# A nanobody against a Bacteroidota TIGR00725 family protein

The target is a TIGR00725 family protein from Bacteroidota, possibly a single domain of it. The site comprises a helical stretch near its C-terminus, the tail that follows, and neighbouring loops and strands.

Target sequence: MNASRVQATVIGDSDAEPEALTAAEAVGAILARLGVTVVTGGRGGIMEAASKGAAEAGGLTVGVLPFEDSSKANSWCKVVIPTGLGHARNYVNILCGDFIIVIGGGAGTLSEMCFAWIQNKPIFALKAFGGYAQEFAGKQLDSLRPDVVISCENLRELEKKIGDWLHLDNILN

Starting nanobody, 115 residues: QLQLVESGGGLVQAGGSMRLSCAASRNIRNLVVGWHRQAPGKQRELVAKIFRGRIDYADSVKGRFTISRDNTKNTVYLQMNSLKVEDTAVYYCAAVGFQSMKDYWGQGTQVTVSS

Predicted complex (target, then binder):
Amino acid sequence: MNASRVQATVIGDSDAEPEALTAAEAVGAILARLGVTVVTGGRGGIMEAASKGAAEAGGLTVGVLPFEDSSKANSWCKVVIPTGLGHARNYVNILCGDFIIVIGGGAGTLSEMCFAWIQNKPIFALKAFGGYAQEFAGKQLDSLRPDVVISCENLRELEKKIGDWLHLDNILN
Amino acid sequence: QLQLVESGGGLVQAGGSMRLSCAASRNIRNLVVGWHRQAPGKQRELVAKIFRGRIDYADSVKGRFTISRDNTKNTVYLQMNSLKVEDTAVYYCAAVGFQSMKDYWGQGTQVTVSS
Repeated sequence: MNASRVQATVIGDSDAEPEALTAAEAVGAILARLGVTVVTGGRGGIMEAASKGAAEAGGLTVGVLPFEDSSKANSWCKVVIPTGLGHARNYVNILCGDFIIVIGGGAGTLSEMCFAWIQNKPIFALKAFGGYAQEFAGKQLDSLRPDVVISCENLRELEKKIGDWLHLDNILN
Repeated sequence: QLQLVESGGGLVQAGGSMRLSCAASRNIRNLVVGWHRQAPGKQRELVAKIFRGRIDYADSVKGRFTISRDNTKNTVYLQMNSLKVEDTAVYYCAAVGFQSMKDYWGQGTQVTVSS
């Protein structure tokens, strides 16, 4: 399917508050309805919630694990990639995404945001759930890119901005 | 700031081929990049544009022109085949990004097709 050729990596903590998990599930469903394949680190928390939301909405889900053992993936990953790379997996995870969605997040999530920034990828930050998503929403990580981490106040704004980005070519005439 | 520099223009006989290049000073991966042209006494018109593999052409060039992108070189190409005298124009590279305040334009390169 042509829609499965666009991929988003969803990043966030493996241990998150209930309201952030509910939001991550909704993000997964939004991405699935937009025809976007959902890529995560394949573990718990935000990764599991986003995978669940996408899978239940009929989307394709990919888990990129730090382990050599594919059995450690959450049950919502349709495709499991056991990289065995430990923390280096985070770079592979980011490379998989055409764009990145960040929800909350601590140091591990920040490292992924930095990889995404260096790789010149759009980063959509869902702001309401704290962490480095909130910290960097609307800001540059450094001066080497002219754009910013894309601030999203809520799910409606997130969906709108992803849609706008997916169809950016409509504005050059 | 983003700078776009066109090259590859010149004189060519009708029926011939020419490739234009648009070199960007920064990564263009997430930009819509296109070619416009302006013939003498005419308004500038879109020739082709590319965004993440989606490509659109003006009807007048479909089947003759091909736009492509090399992200490792931050360069967009316009391959022009079966050139006609009416393709004579200054060709401009243009780019627009997500939530950009303005479009970015190059200085242009002259293409002259002789009969």

All structures and outcomes here are computed rather than measured, so every statement about binding is a prediction from a modelled interface. Each variant is made from, and compared with, the best design so far, called the reference. Mutations always belong to the binder.

## R52K

Binder Arg52, in CDR2, rests against target Trp165 and forms a salt bridge with target Asp98. Consider R52K: relative to the reference, predicted affinity is lowered. The variant cannot be placed reliably, but since lysine keeps the charge, arginine's reach or flat guanidinium group may be what matters.

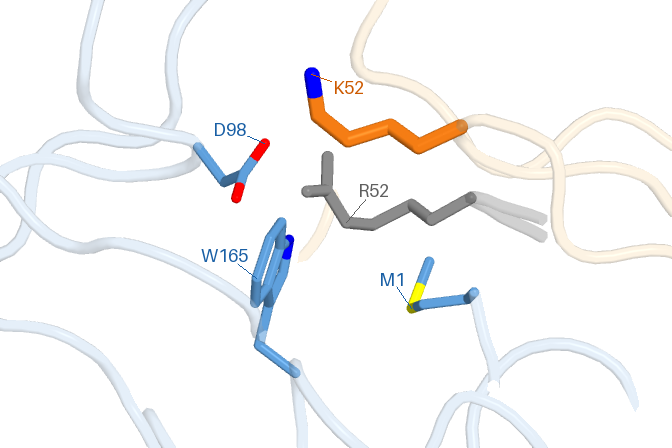
R52K beside target Asp98 and Trp165, with the old side chain gray, the new one orange and target residues blue. Here and below, any dashes link polar atoms that lie close in one sampled model; the discussion ignores those that don't recur across predictions.

## R29L, G34S and F98L

In CDR1, binder Arg29 lies near the like-charged target Lys121, and binder Gly34 grazes target Leu172. In CDR3, Phe98 sits among target Phe124, Ile150, Lys161, Asp164, Trp165 and Leu168. After R29L, G34S and F98L, predicted binding deteriorates. The new contacts are uncertain. Losing the well-surrounded ring is a plausible cause, though no mutation is isolated.

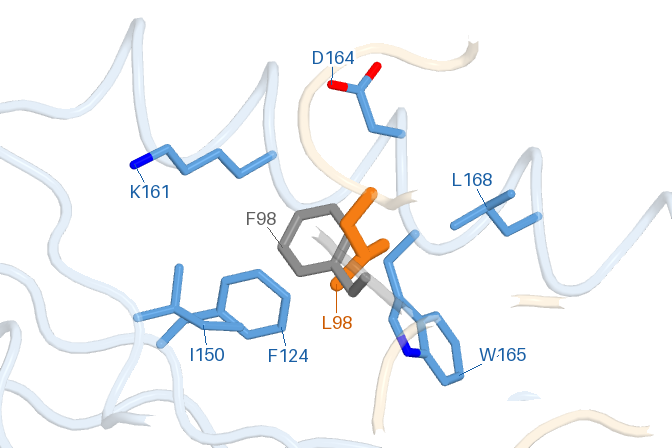
F98L among target Phe124, Ile150, Trp165 and Leu168.

## R54K

Arg54, in CDR2, forms a salt bridge with target Asp169 and a hydrogen bond to the backbone of target Leu166. The computed effect of R54K on binding is a reduction. No dependable structure shows why, and the starting design remains the reference.

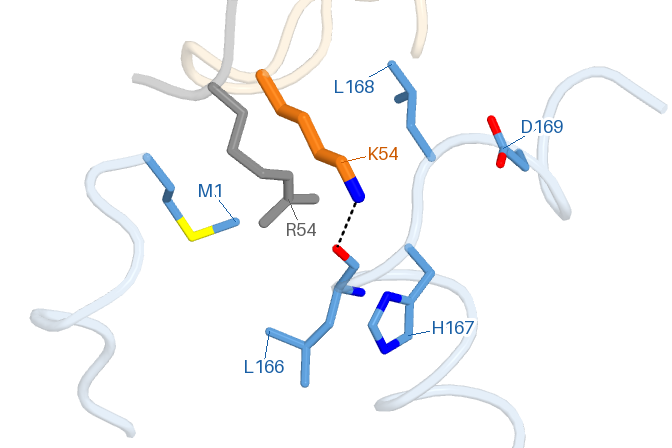
R54K near target Leu166 and Asp169.

## F98Y

F98Y adds a hydroxyl to the CDR3 ring lodged between target Phe124, Ile150 and the helix bearing Trp165. In the model, this variant seems to bind more strongly than the reference, and F98Y is carried forward.

Tyr98 keeps most of the packing and hydrogen-bonds to the backbone of target Lys161. Binder Gln99 gains contact with target Asp147 and a hydrogen bond to the target's Val148 backbone, while binder Val96 loses contact with target Leu172. A ring with a polar tip probably suits this hydrophobic patch with polar edges.

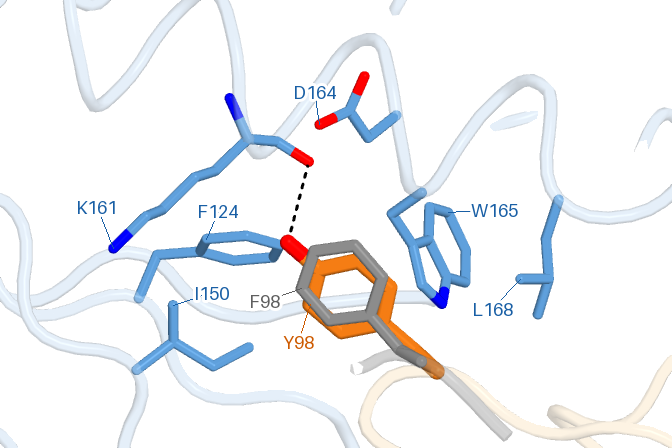
F98Y with target Ile150, Lys161, Trp165 and Leu168.

## F51T, V96I and Y98M

Phe51, in CDR2, lies against target Trp165, Leu168 and Asp169. In CDR3, Val96 meets target Ile171, and Tyr98 occupies the patch around target Ile150. Predicted affinity after F51T, V96I and Y98M stands far below that of the reference. No reliable arrangement emerges. Removing both aromatic rings probably costs packing, but the mutations cannot be weighed separately.

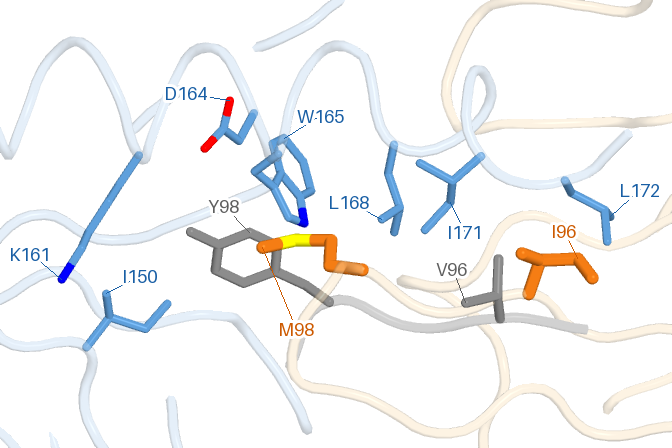
Y98M and V96I laid onto the earlier design's pose, near target Ile150, Trp165 and Ile171.

## R54K, I55T and Y98F

Binder Arg54 pairs with target Asp169, its CDR2 neighbour Ile55 brushes target Met1 and Asn2, and binder Tyr98 bonds to the target's Lys161 backbone. If R54K, I55T and Y98F are applied, binding is expected to go down. The geometry is unresolved, although the result fits the earlier preference for tyrosine over phenylalanine.

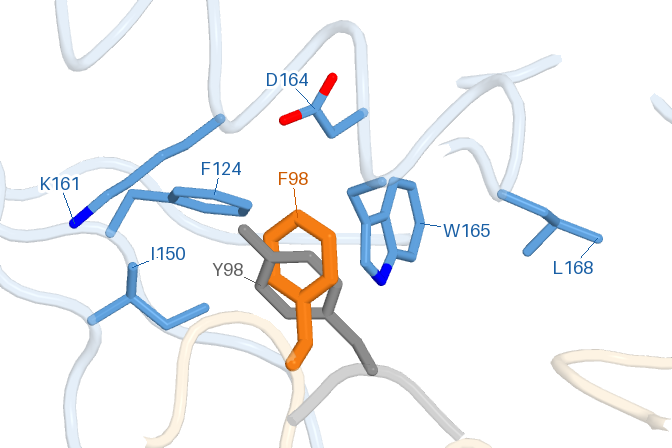
Y98F with target Ile150, Lys161 and Trp165.

## R54K alongside Tyr98

Consider R54K alone, now with Tyr98 present and binder Arg54 still holding target Leu166 and Asp169. Relative to the reference, predicted affinity is greatly lowered. The variant has no trustworthy placement, so the loss goes unexplained.

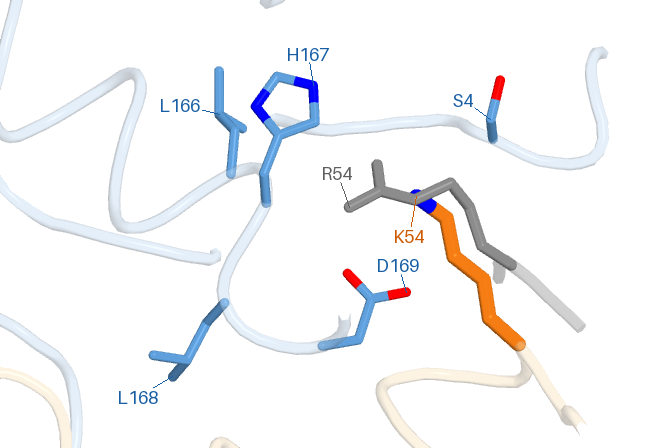
R54K near target Ser4, Leu166 and Asp169.

## F51R

F51R replaces the CDR2 ring that covers target Trp165, Leu168 and Asp169. Modelled binding deteriorates. The new contacts are unknown, but any attraction to target Asp169 apparently fails to make up for the fit of the phenyl ring.

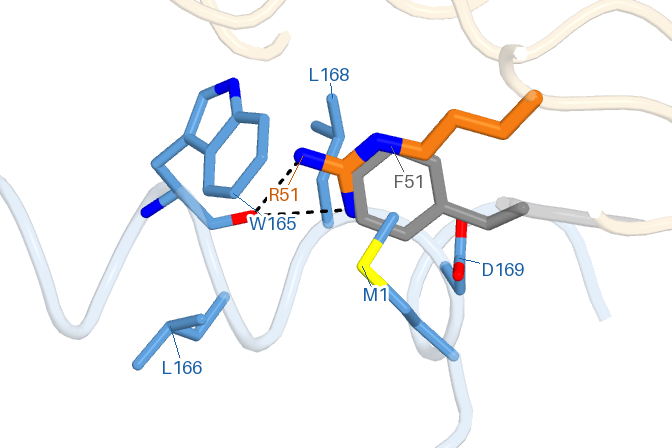
F51R beside target Trp165, Leu168 and Asp169.

## M101R

Met101, in CDR3, makes no lasting contact with the target. The predicted effect of M101R, judged against the reference, is an improvement, and the mutation is kept. Arg101 lies against target Ile171. Its long side chain probably adds contact surface, and its charge may suit the nearby target Asp164.

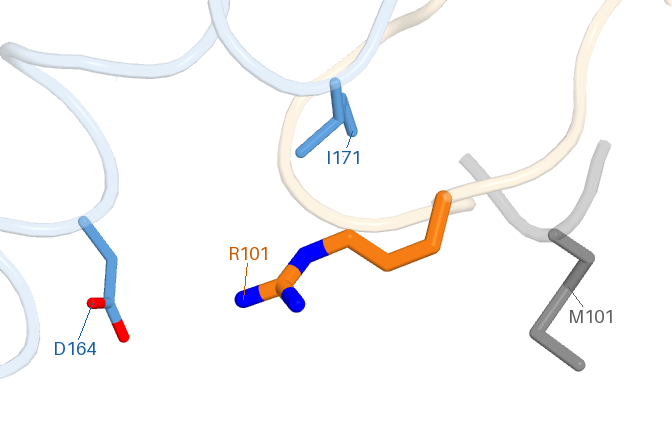
M101R with target Asp164 and Ile171.

## R29H, R54K and Y98R

Binder Arg29 skims target Gln119, binder Arg54 pairs with target Asp169, and binder Tyr98 fills the patch around target Ile150 and Trp165. With R29H, R54K and Y98R, the modelled variant seems to bind far less strongly than the reference. Its position is uncertain. A charge in the largely hydrophobic patch is a likely liability, though the other mutations may contribute.

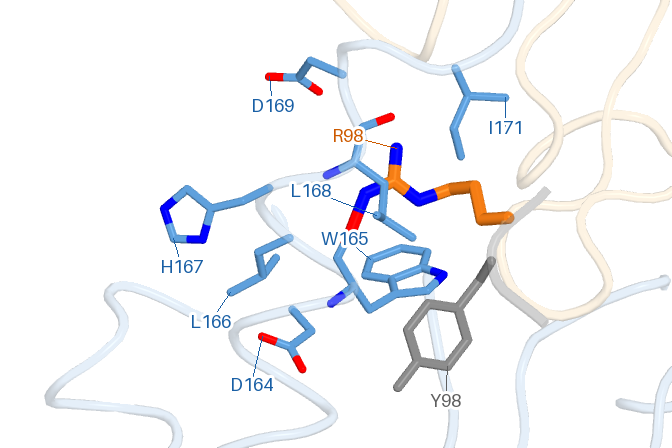
Y98R near target Asp164, Trp165 and Leu168.

## Q99S

Gln99, in CDR3, touches target Asp147 and Val148 and hydrogen-bonds to the latter's backbone. Computed affinity after Q99S stands far below that of the reference. No firm structure is available, but serine is probably too short to maintain these contacts.

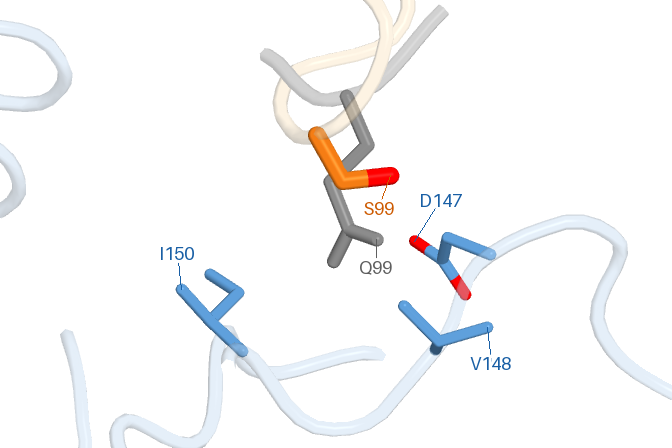
Q99S with target Asp147, Val148 and Ile150.

## Y98W

Binder Tyr98 nestles among target Phe124, Ile150, Asp164, Trp165 and Leu168 and bonds to the target's Lys161 backbone. If Y98W is applied, binding is expected to fall sharply. The variant finds no convincing placement. Aromatic character alone appears insufficient: the indole may be too bulky, and it lacks tyrosine's hydroxyl.

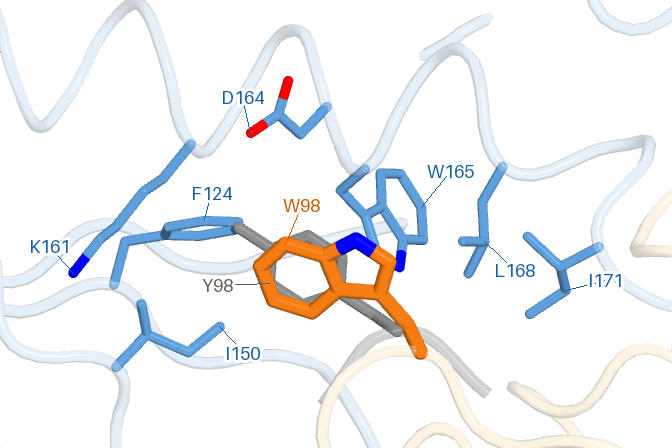
Y98W among target Phe124, Ile150, Lys161 and Trp165.

## K49R

Lys49, in CDR2, hydrogen-bonds to the backbone of target Asp169 and Leu172. Consider K49R: predicted affinity is greatly lowered. The new contacts cannot be assigned. Lysine's compact ammonium group may fit among the carbonyls at the helix end in a way the broader guanidinium cannot.

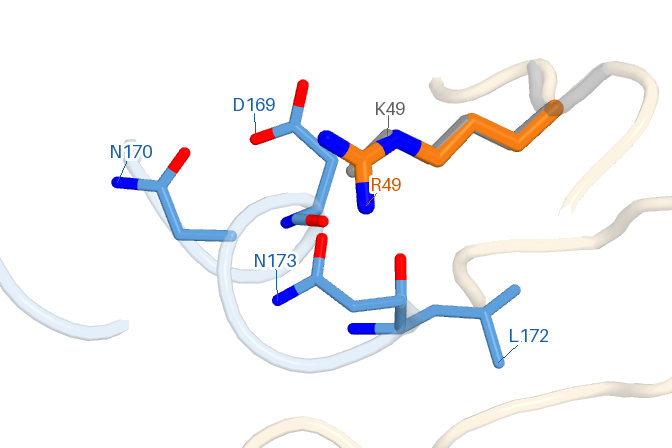
K49R laid onto the earlier design's pose, near target Asp169 and Leu172.

## F51Y

F51Y adds a hydroxyl to the CDR2 ring facing target Trp165, Leu168 and Asp169. Predicted binding deteriorates severely, with no secure geometry to inspect. The hydroxyl may lack room or a partner here, unlike the same addition at binder position 98.

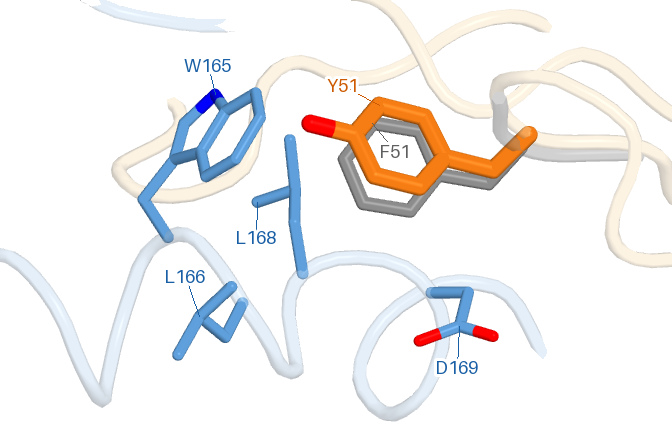
F51Y laid onto the earlier design's pose, beside target Trp165, Leu168 and Asp169.

## R54K alongside Tyr98 and Arg101

Binder Arg54 still engages target Asp169 and the target's Leu166 backbone, in a reference that now includes Arg101. The computed effect of R54K is an improvement, and it is carried forward.

Lys54 makes the same salt bridge and hydrogen bond, so the contacts do not explain the gain. Given its earlier losses, the mutation may depend on the surrounding sequence, or the predictions may simply vary.

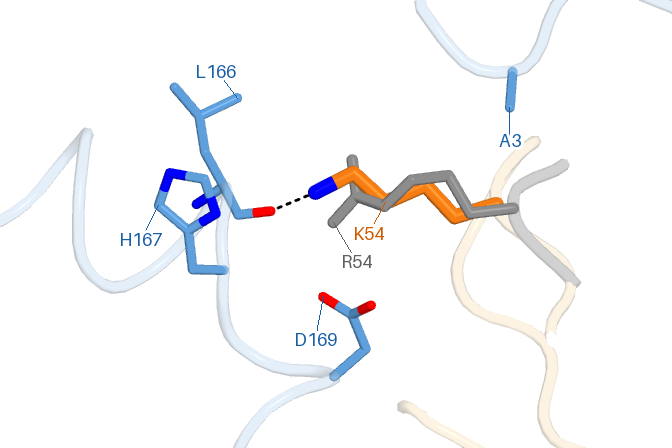
R54K near target Ala3, Leu166 and Asp169.

## N30F, S100T and D103V

Asn30, in CDR1, touches target Pro122 and hydrogen-bonds to the target's Asn120 backbone. Ser100 and Asp103, in CDR3, have no consistent target contact. Predicted affinity after N30F, S100T and D103V stands far above that of the reference, and all three are kept.

Phe30 spreads over target Asp98, Asn120, Lys121 and Pro122. Binder Val103 meets target Leu172, while binder Thr100 remains unengaged. Elsewhere, binder Arg26 gains a salt bridge to target Asp147, binder Arg29 a hydrogen bond to target Gln119, and binder Lys49 packing against target Leu172. Binder Arg29, Arg52 and Lys54 lose contacts with target Asn120, Asp98 and the Leu166 backbone, respectively. Added nonpolar surface plausibly drives the gain, but no single mutation can be credited.

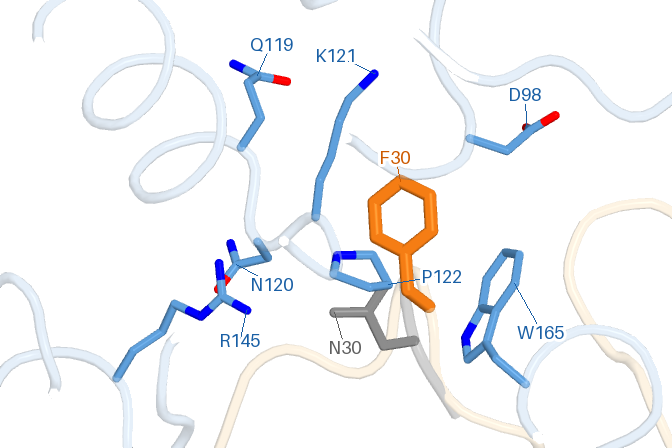
N30F with target Asp98, Asn120, Lys121 and Pro122.

## The best design and what the target favors

The best design carries N30F, R54K, F98Y, S100T, M101R and D103V. It is predicted to bind far better than the start, and its interface is modelled with confidence.

Final sequence: QLQLVESGGGLVQAGGSMRLSCAASRNIRFLVVGWHRQAPGKQRELVAKIFRGKIDYADSVKGRFTISRDNTKNTVYLQMNSLKVEDTAVYYCAAVGYQTRKVYWGQGTQVTVSS

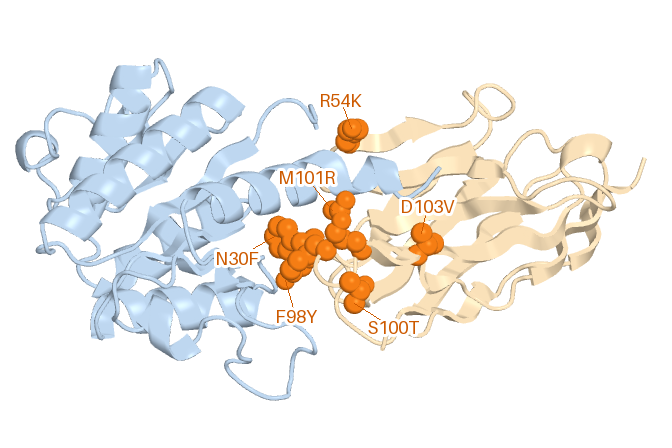
The whole final complex, with the target pale blue, the binder pale orange and side chains that differ from the start as orange spheres.

The predictions favor nonpolar cover for target Trp165, Leu168, Ile171 and Leu172, supplied by binder Phe51 and valines at 32, 96 and 103. At binder position 98 they favor tyrosine. In the final model it lies against target Pro122, Ile150 and Trp165 and hydrogen-bonds to target Arg145 and Asp147, so the preference is clearer than the hydroxyl's exact partner.

Around this core, they favor binder Lys49 and Gln99 for bonding to the target backbone, binder Arg52 against target Trp165, and binder Arg101 beside target Asp164 and Ile171. Binder position 54 supplies a positive charge for target Asp169, with lysine preferred only in the design already carrying Tyr98 and Arg101. Binder Phe30, Thr100 and Val103 are supported only as a group.

The predictions disfavor tyrosine or arginine at binder position 51, tryptophan at 98, serine at 99, arginine at 49 and lysine at 52. Every variant without a ring at 98 also fares worse, though always with other mutations present. At this site, keeping a residue's charge or aromatic character is often not enough, and its shape appears to matter too.